Side-chain edits in a minibinder against an Acidobacteriota Fe-S cluster protein

The target was an Fe-S cluster protein from Acidobacteriota: MRSMYGDVILDHFRHPRNQGSLESPDIVHEDLNPLCGDRVRIEIAITDNGTVRAARFRGDLCMISQAASSLLTEMITGAALDDVADWPQEKLLAALQEEIRPSRLNCALLPLNVLKAGLRLFSASRS

The starting design was a 66-residue minibinder: SPKVRKIVIKAFIRFAKNNLGYTITESDFEYEEEENALVISFRGRTWRFTLLIYDGENYVDHEALN

Structure prediction before any mutation:
Amino acid sequence: MRSMYGDVILDHFRHPRNQGSLESPDIVHEDLNPLCGDRVRIEIAITDNGTVRAARFRGDLCMISQAASSLLTEMITGAALDDVADWPQEKLLAALQEEIRPSRLNCALLPLNVLKAGLRLFSASRS
Amino acid sequence: SPKVRKIVIKAFIRFAKNNLGYTITESDFEYEEEENALVISFRGRTWRFTLLIYDGENYVDHEALN
């Protein structure tokens, strides 16, 4: 079978949620997938109570990375940063609603890895 | 097809600029045609860039091959 994807990945690739930039982000992090060269930037604005007020992503991404970024930014909006920092990889992988080949797992996890790195840096800078 | 080739090459040139940091033209890389994709070689790296059509709209996906 060719690399055709299911409805969730296709929807979030064609109609990405939260693609773009924030005016005044509190957290900004960007990194790349060294296997394919995909690069994603994630921007987060937080409330005074430590929840995600808004999230945006951008990058020229493969279908899987774009769908995962769209899902992730949607999933974290309204969530507590402390909870998001502890999310297992399986939470994002399950949201894609189909199995990802081992060779493409780095594509699927790129946005979560970038997000978690940004959260770690943010926490460090504030302690 | 010539249309697939044109659309995919445009997508790769954008990818090279945004992700790899190279502003390039078609003469800067090599490719081989597949059914609805190009296998593109550039600076020792190889990708498959695939044209997908959904509801009459064109989308380009890519996958690293090395």

All structures and binding effects described here were computed, not measured.

The first variant was N19L+E57W+D61W+A64I. The binder's N19 and D61 had hydrogen-bonded to the backbone of target D60 and M63, respectively, E57 had formed a salt bridge with target R14, and A64 had rested against target C36. The calculation strongly disfavored this combination. No reliable binding arrangement emerged, perhaps because hydrophobic side chains had replaced several polar links at once.

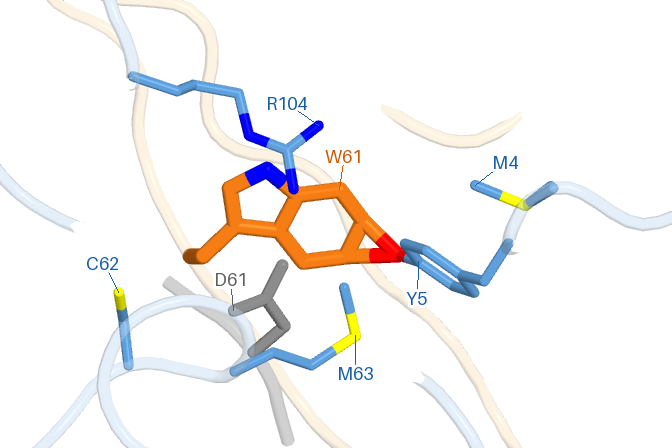
Binder edit D61W, with the old side chain gray, the new one orange, and target M4, Y5, C62, M63 and R104 blue. Here and below, any dashes link polar atoms that lie close in one sampled model; the discussion ignores those that don't recur across predictions.

In N19K+N36Y+Y54R+E57Q, the binder's N19 and E57 changed again, along with Y54, which had lain against target L10 and R14, and N36, a loop residue without lasting contact. Predicted binding was much weaker. The binder could not be placed with confidence, and no single edit could be blamed.

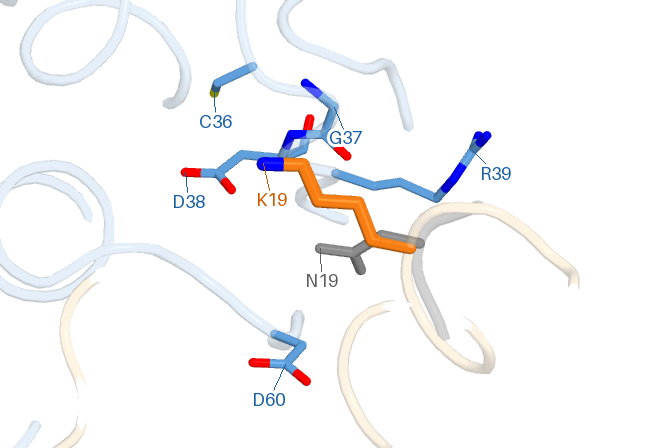
Binder edit N19K, superimposed on the earlier pose, near target G37, D38, R39 and D60.

W47I+V60M altered the binder's third and fourth strands. W47 had hydrogen-bonded to the backbone of target C36, while V60 had no regular partner. The calculation rated this variant about level with the starting design, which remained the current lead. I47 lost steady contact and M60 only grazed target F13, suggesting that the tryptophan's hydrogen bond was dispensable here.

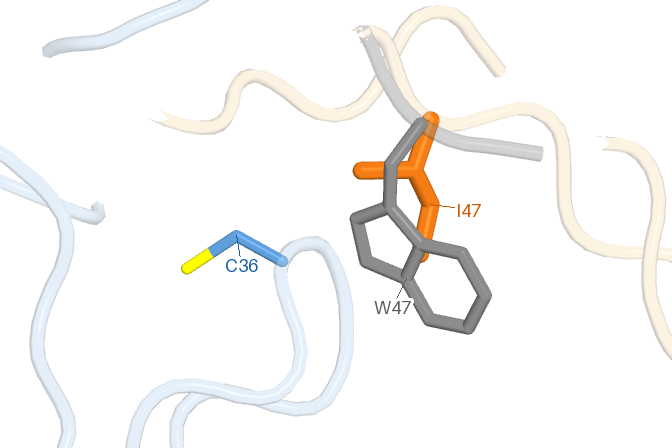
Binder edit W47I beside target C36.

Next came L20I+D55N. The binder's helical L20 had brushed target G37, and its loop residue D55 had formed a salt bridge with target R14. The variant was predicted to bind more weakly. I20 made no lasting contact, and the neutral N55 hardly reached the arginine, so the lost charge pair was a plausible cause.

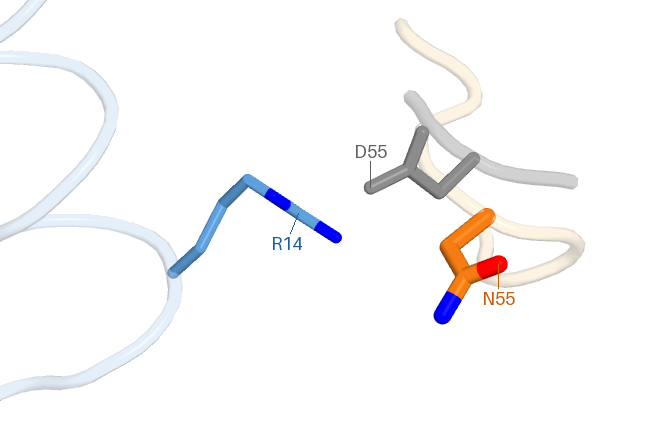
Binder edit D55N beside target R14.

R14L+D61N replaced the binder's own R14, which had lightly touched target D60, and its D61, which had packed and hydrogen-bonded with target M63. This pair was disfavored by the calculation. Both new residues kept those contacts, although binder L52 no longer leaned on target M63. That loss or the removed charges may have mattered.

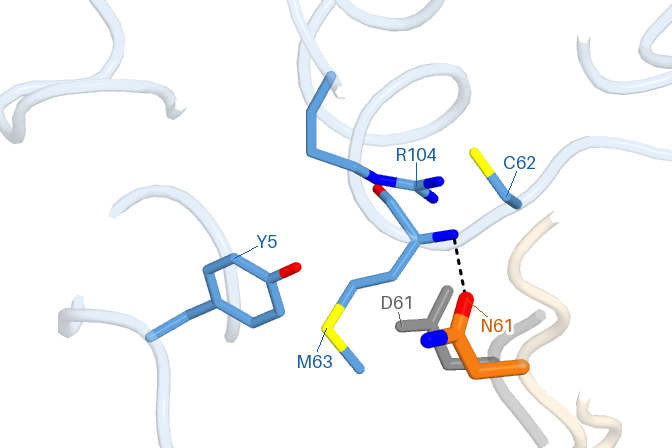
Binder edit D61N among target Y5, C62, M63 and R104.

F15R+Y59F changed two aromatic binder residues. F15, on the helix, had covered target G37, and Y59, on the fourth strand, had lain against target F13 and R14, hydrogen-bonding to the latter. Predicted binding was essentially unchanged, and the edits were not kept. R15 bonded to the backbone of target C36, paired with target D38 and touched target D60, while binder N19 gained a hydrogen bond to target R39. F59 kept its packing but lacked the hydroxyl for hydrogen bonding. Gains and losses may have canceled.

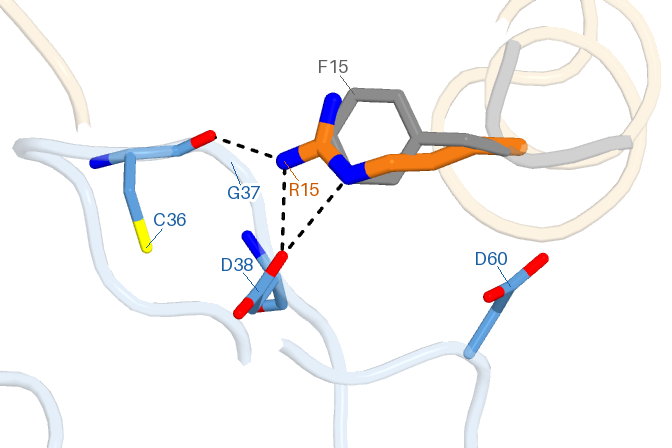
Binder edit F15R among target C36, G37, D38 and D60.

N36D+R45K involved the binder's noncontacting N36 and its third-strand R45, which had hydrogen-bonded to the backbone of target L35. The calculation favored this variant, and it became the current lead. K45 made the same bond and D36 still had no steady partner, so the contacts did not explain the gain.

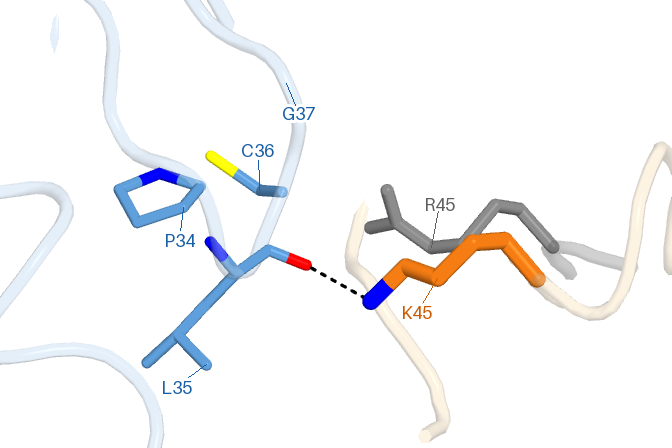
Binder edit R45K beside target P34, L35, C36 and G37.

On that background, F49W+Y54L edited the binder's third strand. F49 had no persistent contact, whereas Y54 lay against target S3, L10 and R14. The variant was predicted to bind more tightly, and both edits were carried forward. W49 stayed out of contact, and L54 touched only target R14. Elsewhere, binder N19 gained packing with target R39, and binder H62 lost it with target L61. These changes offered no clear reason for the improvement.

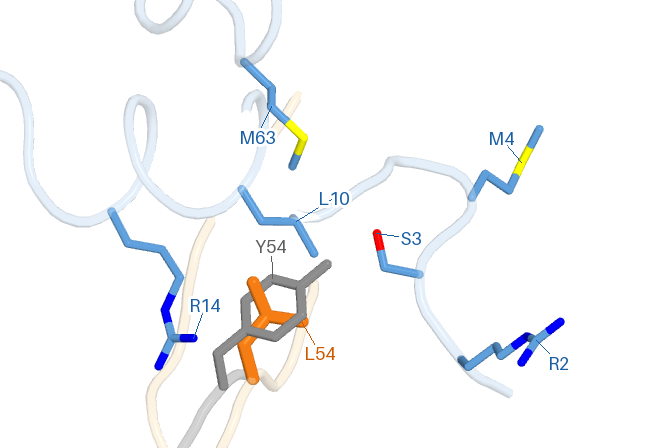
Binder edit Y54L near target S3, M4, L10 and R14.

I9F+I13K+T46I+L54R combined three binder positions lacking steady contact with L54, which had rested on target R14. Favored by the calculation, it became the current lead with all four edits. Of the new residues, only R54 engaged the target, lying along its M4 and L10, hydrogen-bonding to its Y5 backbone and forming a salt bridge with its D7. Binder F15 and L52 also gained contacts, while binder D55 and Y59 lost their polar links to target R14. Arginine's long stem and charged tip probably suited this mixed hydrophobic and acidic patch. However, the edit was not isolated, and the same residue had appeared with different partners in the strongly disfavored second variant.

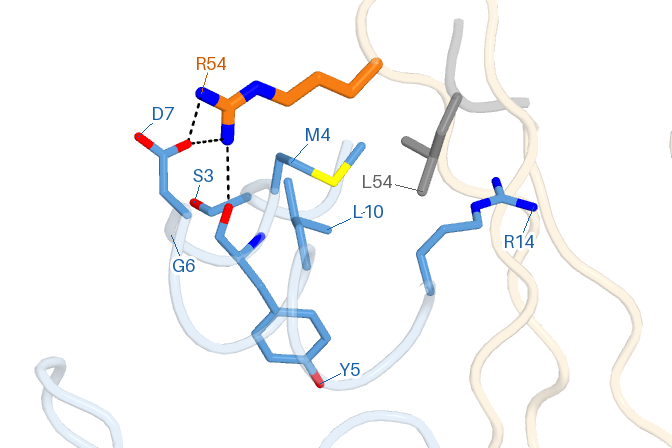
Binder edit L54R among target M4, Y5, D7, L10 and R14.

K45R+D61Q followed. Binder K45 had bonded to the backbone of target L35, and D61 by now packed and hydrogen-bonded with target Y5 and M63 while forming a salt bridge with target R104. Much weaker binding was predicted, with no dependable placement of the binder. Because R45 had been accommodated in the starting design, suspicion fell mainly on Q61, which was longer than aspartate and uncharged.

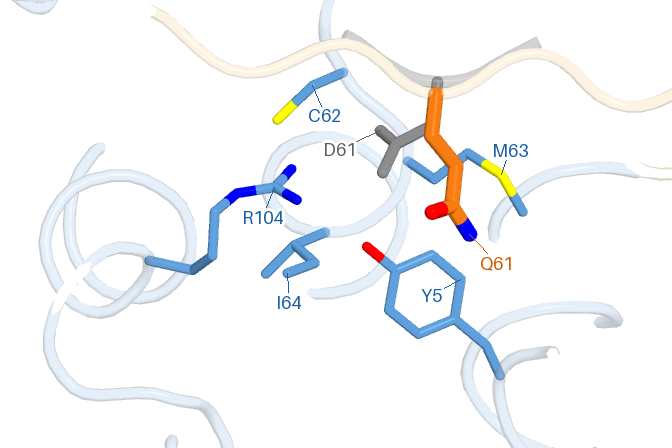
Binder edit D61Q, superimposed on the earlier pose, near target Y5, M63 and R104.

In A37V+E63K, the binder's A37 had just reached target R2, while E63 had formed a salt bridge with target R101 and lain against target R104. The calculation heavily disfavored the pair and found no convincing complex. A lysine facing two arginines could have turned attraction into repulsion.

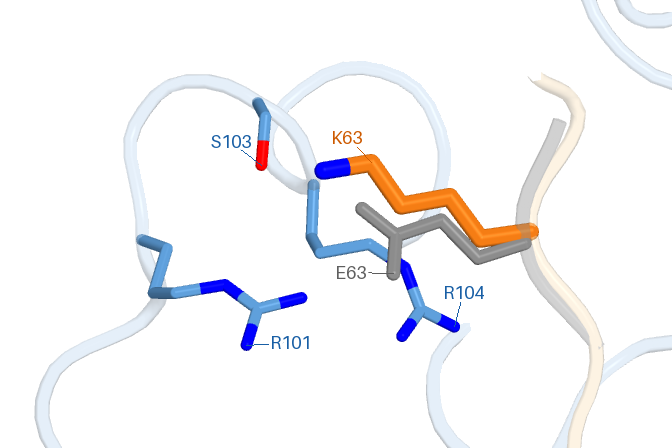
Binder edit E63K, superimposed on the earlier pose, near target R101, S103 and R104.

W47L+Y59W revisited binder W47, bonded to the backbone of target C36, and Y59, now nestled among target L10, F13, R14 and M63. This variant was predicted to bind far more weakly. L47 rested on target C36, W59 retained only target F13 and R14, and binder N58 lost its backbone hydrogen bond to target R14. Since isoleucine at 47 and phenylalanine at 59 had been tolerated earlier, the bulkier ring at 59 seemed the likelier problem.

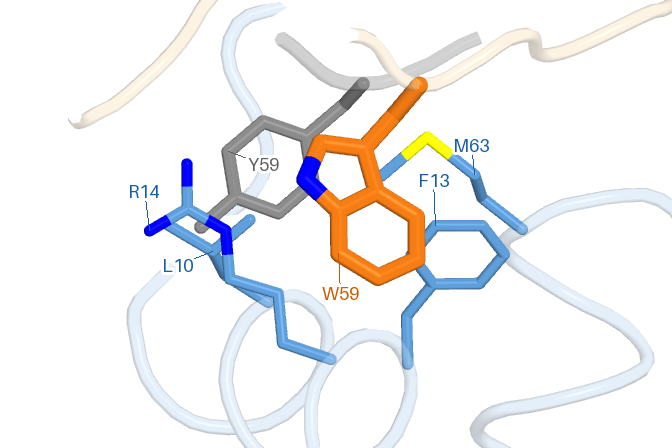
Binder edit Y59W among target L10, F13, R14 and M63.

I24V+R54F+A64F+N66Q changed binder R54, with its network around target D7, and A64, which had touched target L35 and C36. In the binder's loops, I24 had no stable contact and N66 had skimmed target L35. The set was strongly disfavored by the calculation. The binder shifted, leaving F54 against only target M1. F64 kept the alanine's partners, and neither loop residue held a contact. Binder D55 regained its salt bridge with target R14, but binder F15 and K45 lost hydrogen bonds. Removing the arginine's polar anchors, adding bulk at 64, or both may have caused the shift.

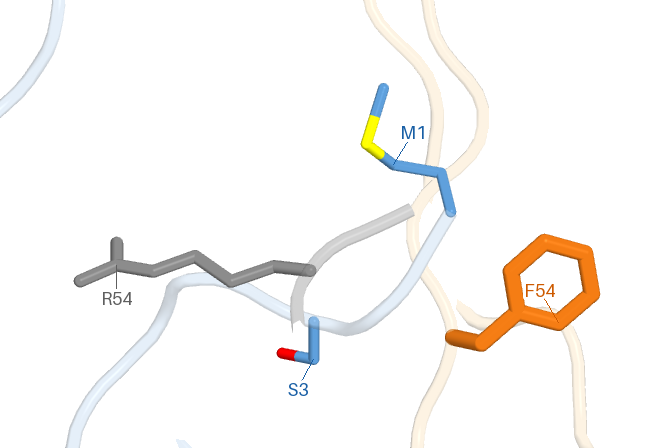
Binder edit R54F near target M1 and S3, with the old binder superimposed on the new pose.

R14Y+L52F replaced binder R14, now in a salt bridge with target D60, and L52, which had fitted against target M4, Y5 and M63. Binding was predicted to weaken. Y14 scarcely met target D60, and F52 exchanged target Y5 for target R2 while keeping both methionines. Either the lost charge pair or the altered packing could have been responsible.

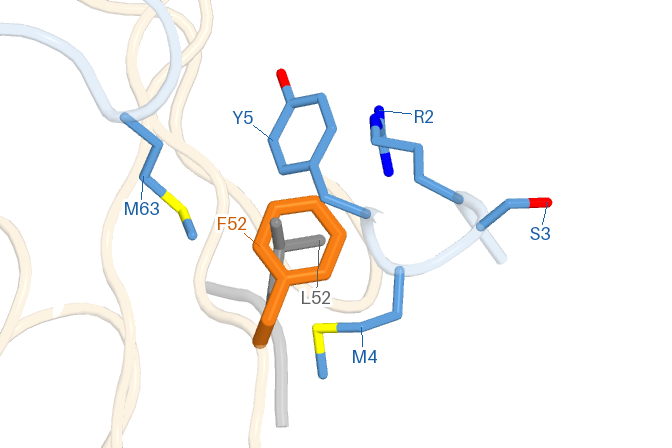
Binder edit L52F among target R2, M4, Y5 and M63.

E34Q+R54Y edited two charged binder residues, which had paired with target R2 and D7, respectively. The calculation disfavored it by a wide margin and left the binding arrangement uncertain. Neither replacement could form a salt bridge, a plausible cost, although tyrosine at 54 had been compatible with the starting interface.

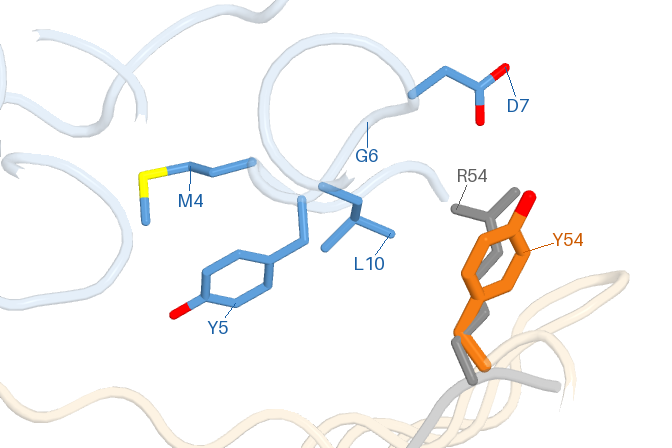
Binder edit R54Y near target M4, Y5, D7 and L10.

With T50K+D61W, the binder exchanged T50, which had rested against target R2, and D61, the partner of target Y5, M63 and R104. Predicted binding fell sharply, and no trustworthy complex resulted. Lysine may have repelled target R2, while tryptophan probably fitted poorly where a small acid had sat.

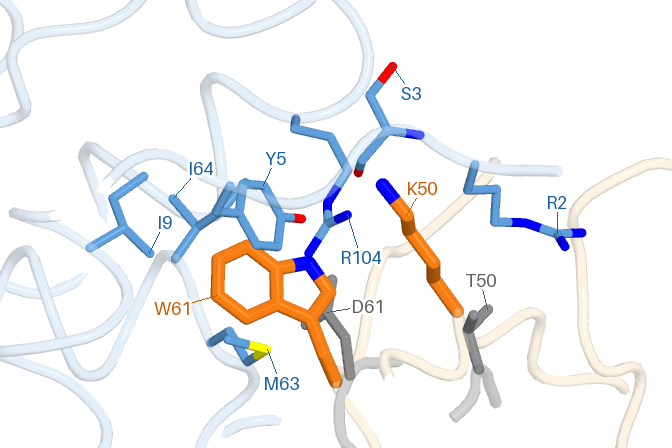
Binder edits T50K+D61W, superimposed on the earlier pose, near target R2, Y5, M63 and R104.

F15L+L52K+E57P+Y59R spanned the binder's helix and sheet. F15 had contacted target G37, D38 and D60, E57 had paired with target R14, and L52 and Y59 had covered the hydrophobic surface around target M63. The variant was predicted to bind much more weakly and could not be reliably positioned. Charges on that surface were a likely liability, and proline, lacking a backbone NH, may have disrupted the fourth strand.

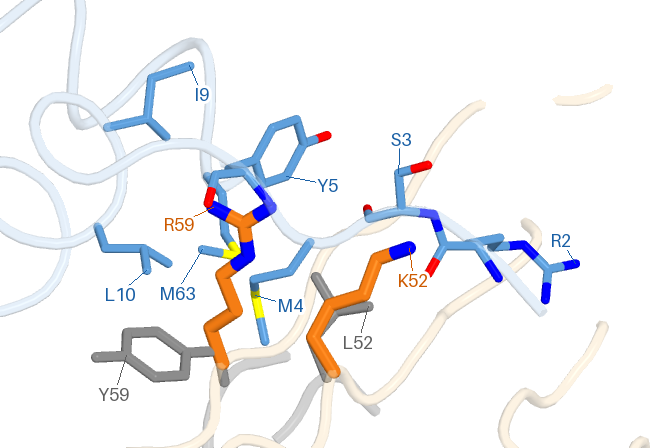
Binder edits L52K+Y59R, superimposed on the earlier pose, near target M4, Y5, L10 and M63.

The best design overall carried I9F+I13K+N36D+R45K+T46I+F49W+Y54R. It had a confidently modelled interface and was strongly favored over the start by the calculation. Its sequence was: SPKVRKIVFKAFKRFAKNNLGYTITESDFEYEEEEDALVISFRGKIWRWTLLIRDGENYVDHEALN

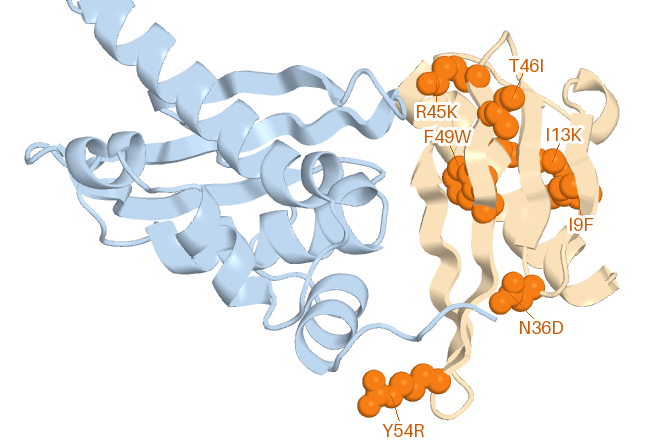
The whole final complex, with the target pale blue, the binder pale orange, and side chains that differ from the start as orange spheres.

The predictions favored a binder that matched the target's charges around a hydrophobic center. On the binder's fourth strand, the acids E57, D61 and E63 met target R14, R104 and R101, respectively, and H62 hydrogen-bonded to target D38 and R104. Binder E34 paired with target R2, while the binder's arginines at 14 and 54 answered target D60 and D7. Leucine at binder position 52 and a single aromatic ring at 59 suited the surface formed by target M4, Y5, L10, F13 and M63. Binder F15, N19, K45, W47 and A64 lined the target stretch from L35 to D38, with some latitude at 15 and 47.

Because edits always came in groups, preferences at individual positions remained inferences. With that caution, the predictions favored keeping a short acid at binder position 61, where every replacement belonged to a disfavored variant, and keeping arginine at 54 in its final surroundings. They argued against positive charge at 50, 52, 59 or 63, bulkier side chains at 52, 59 or 64, and giving up the acid at 57.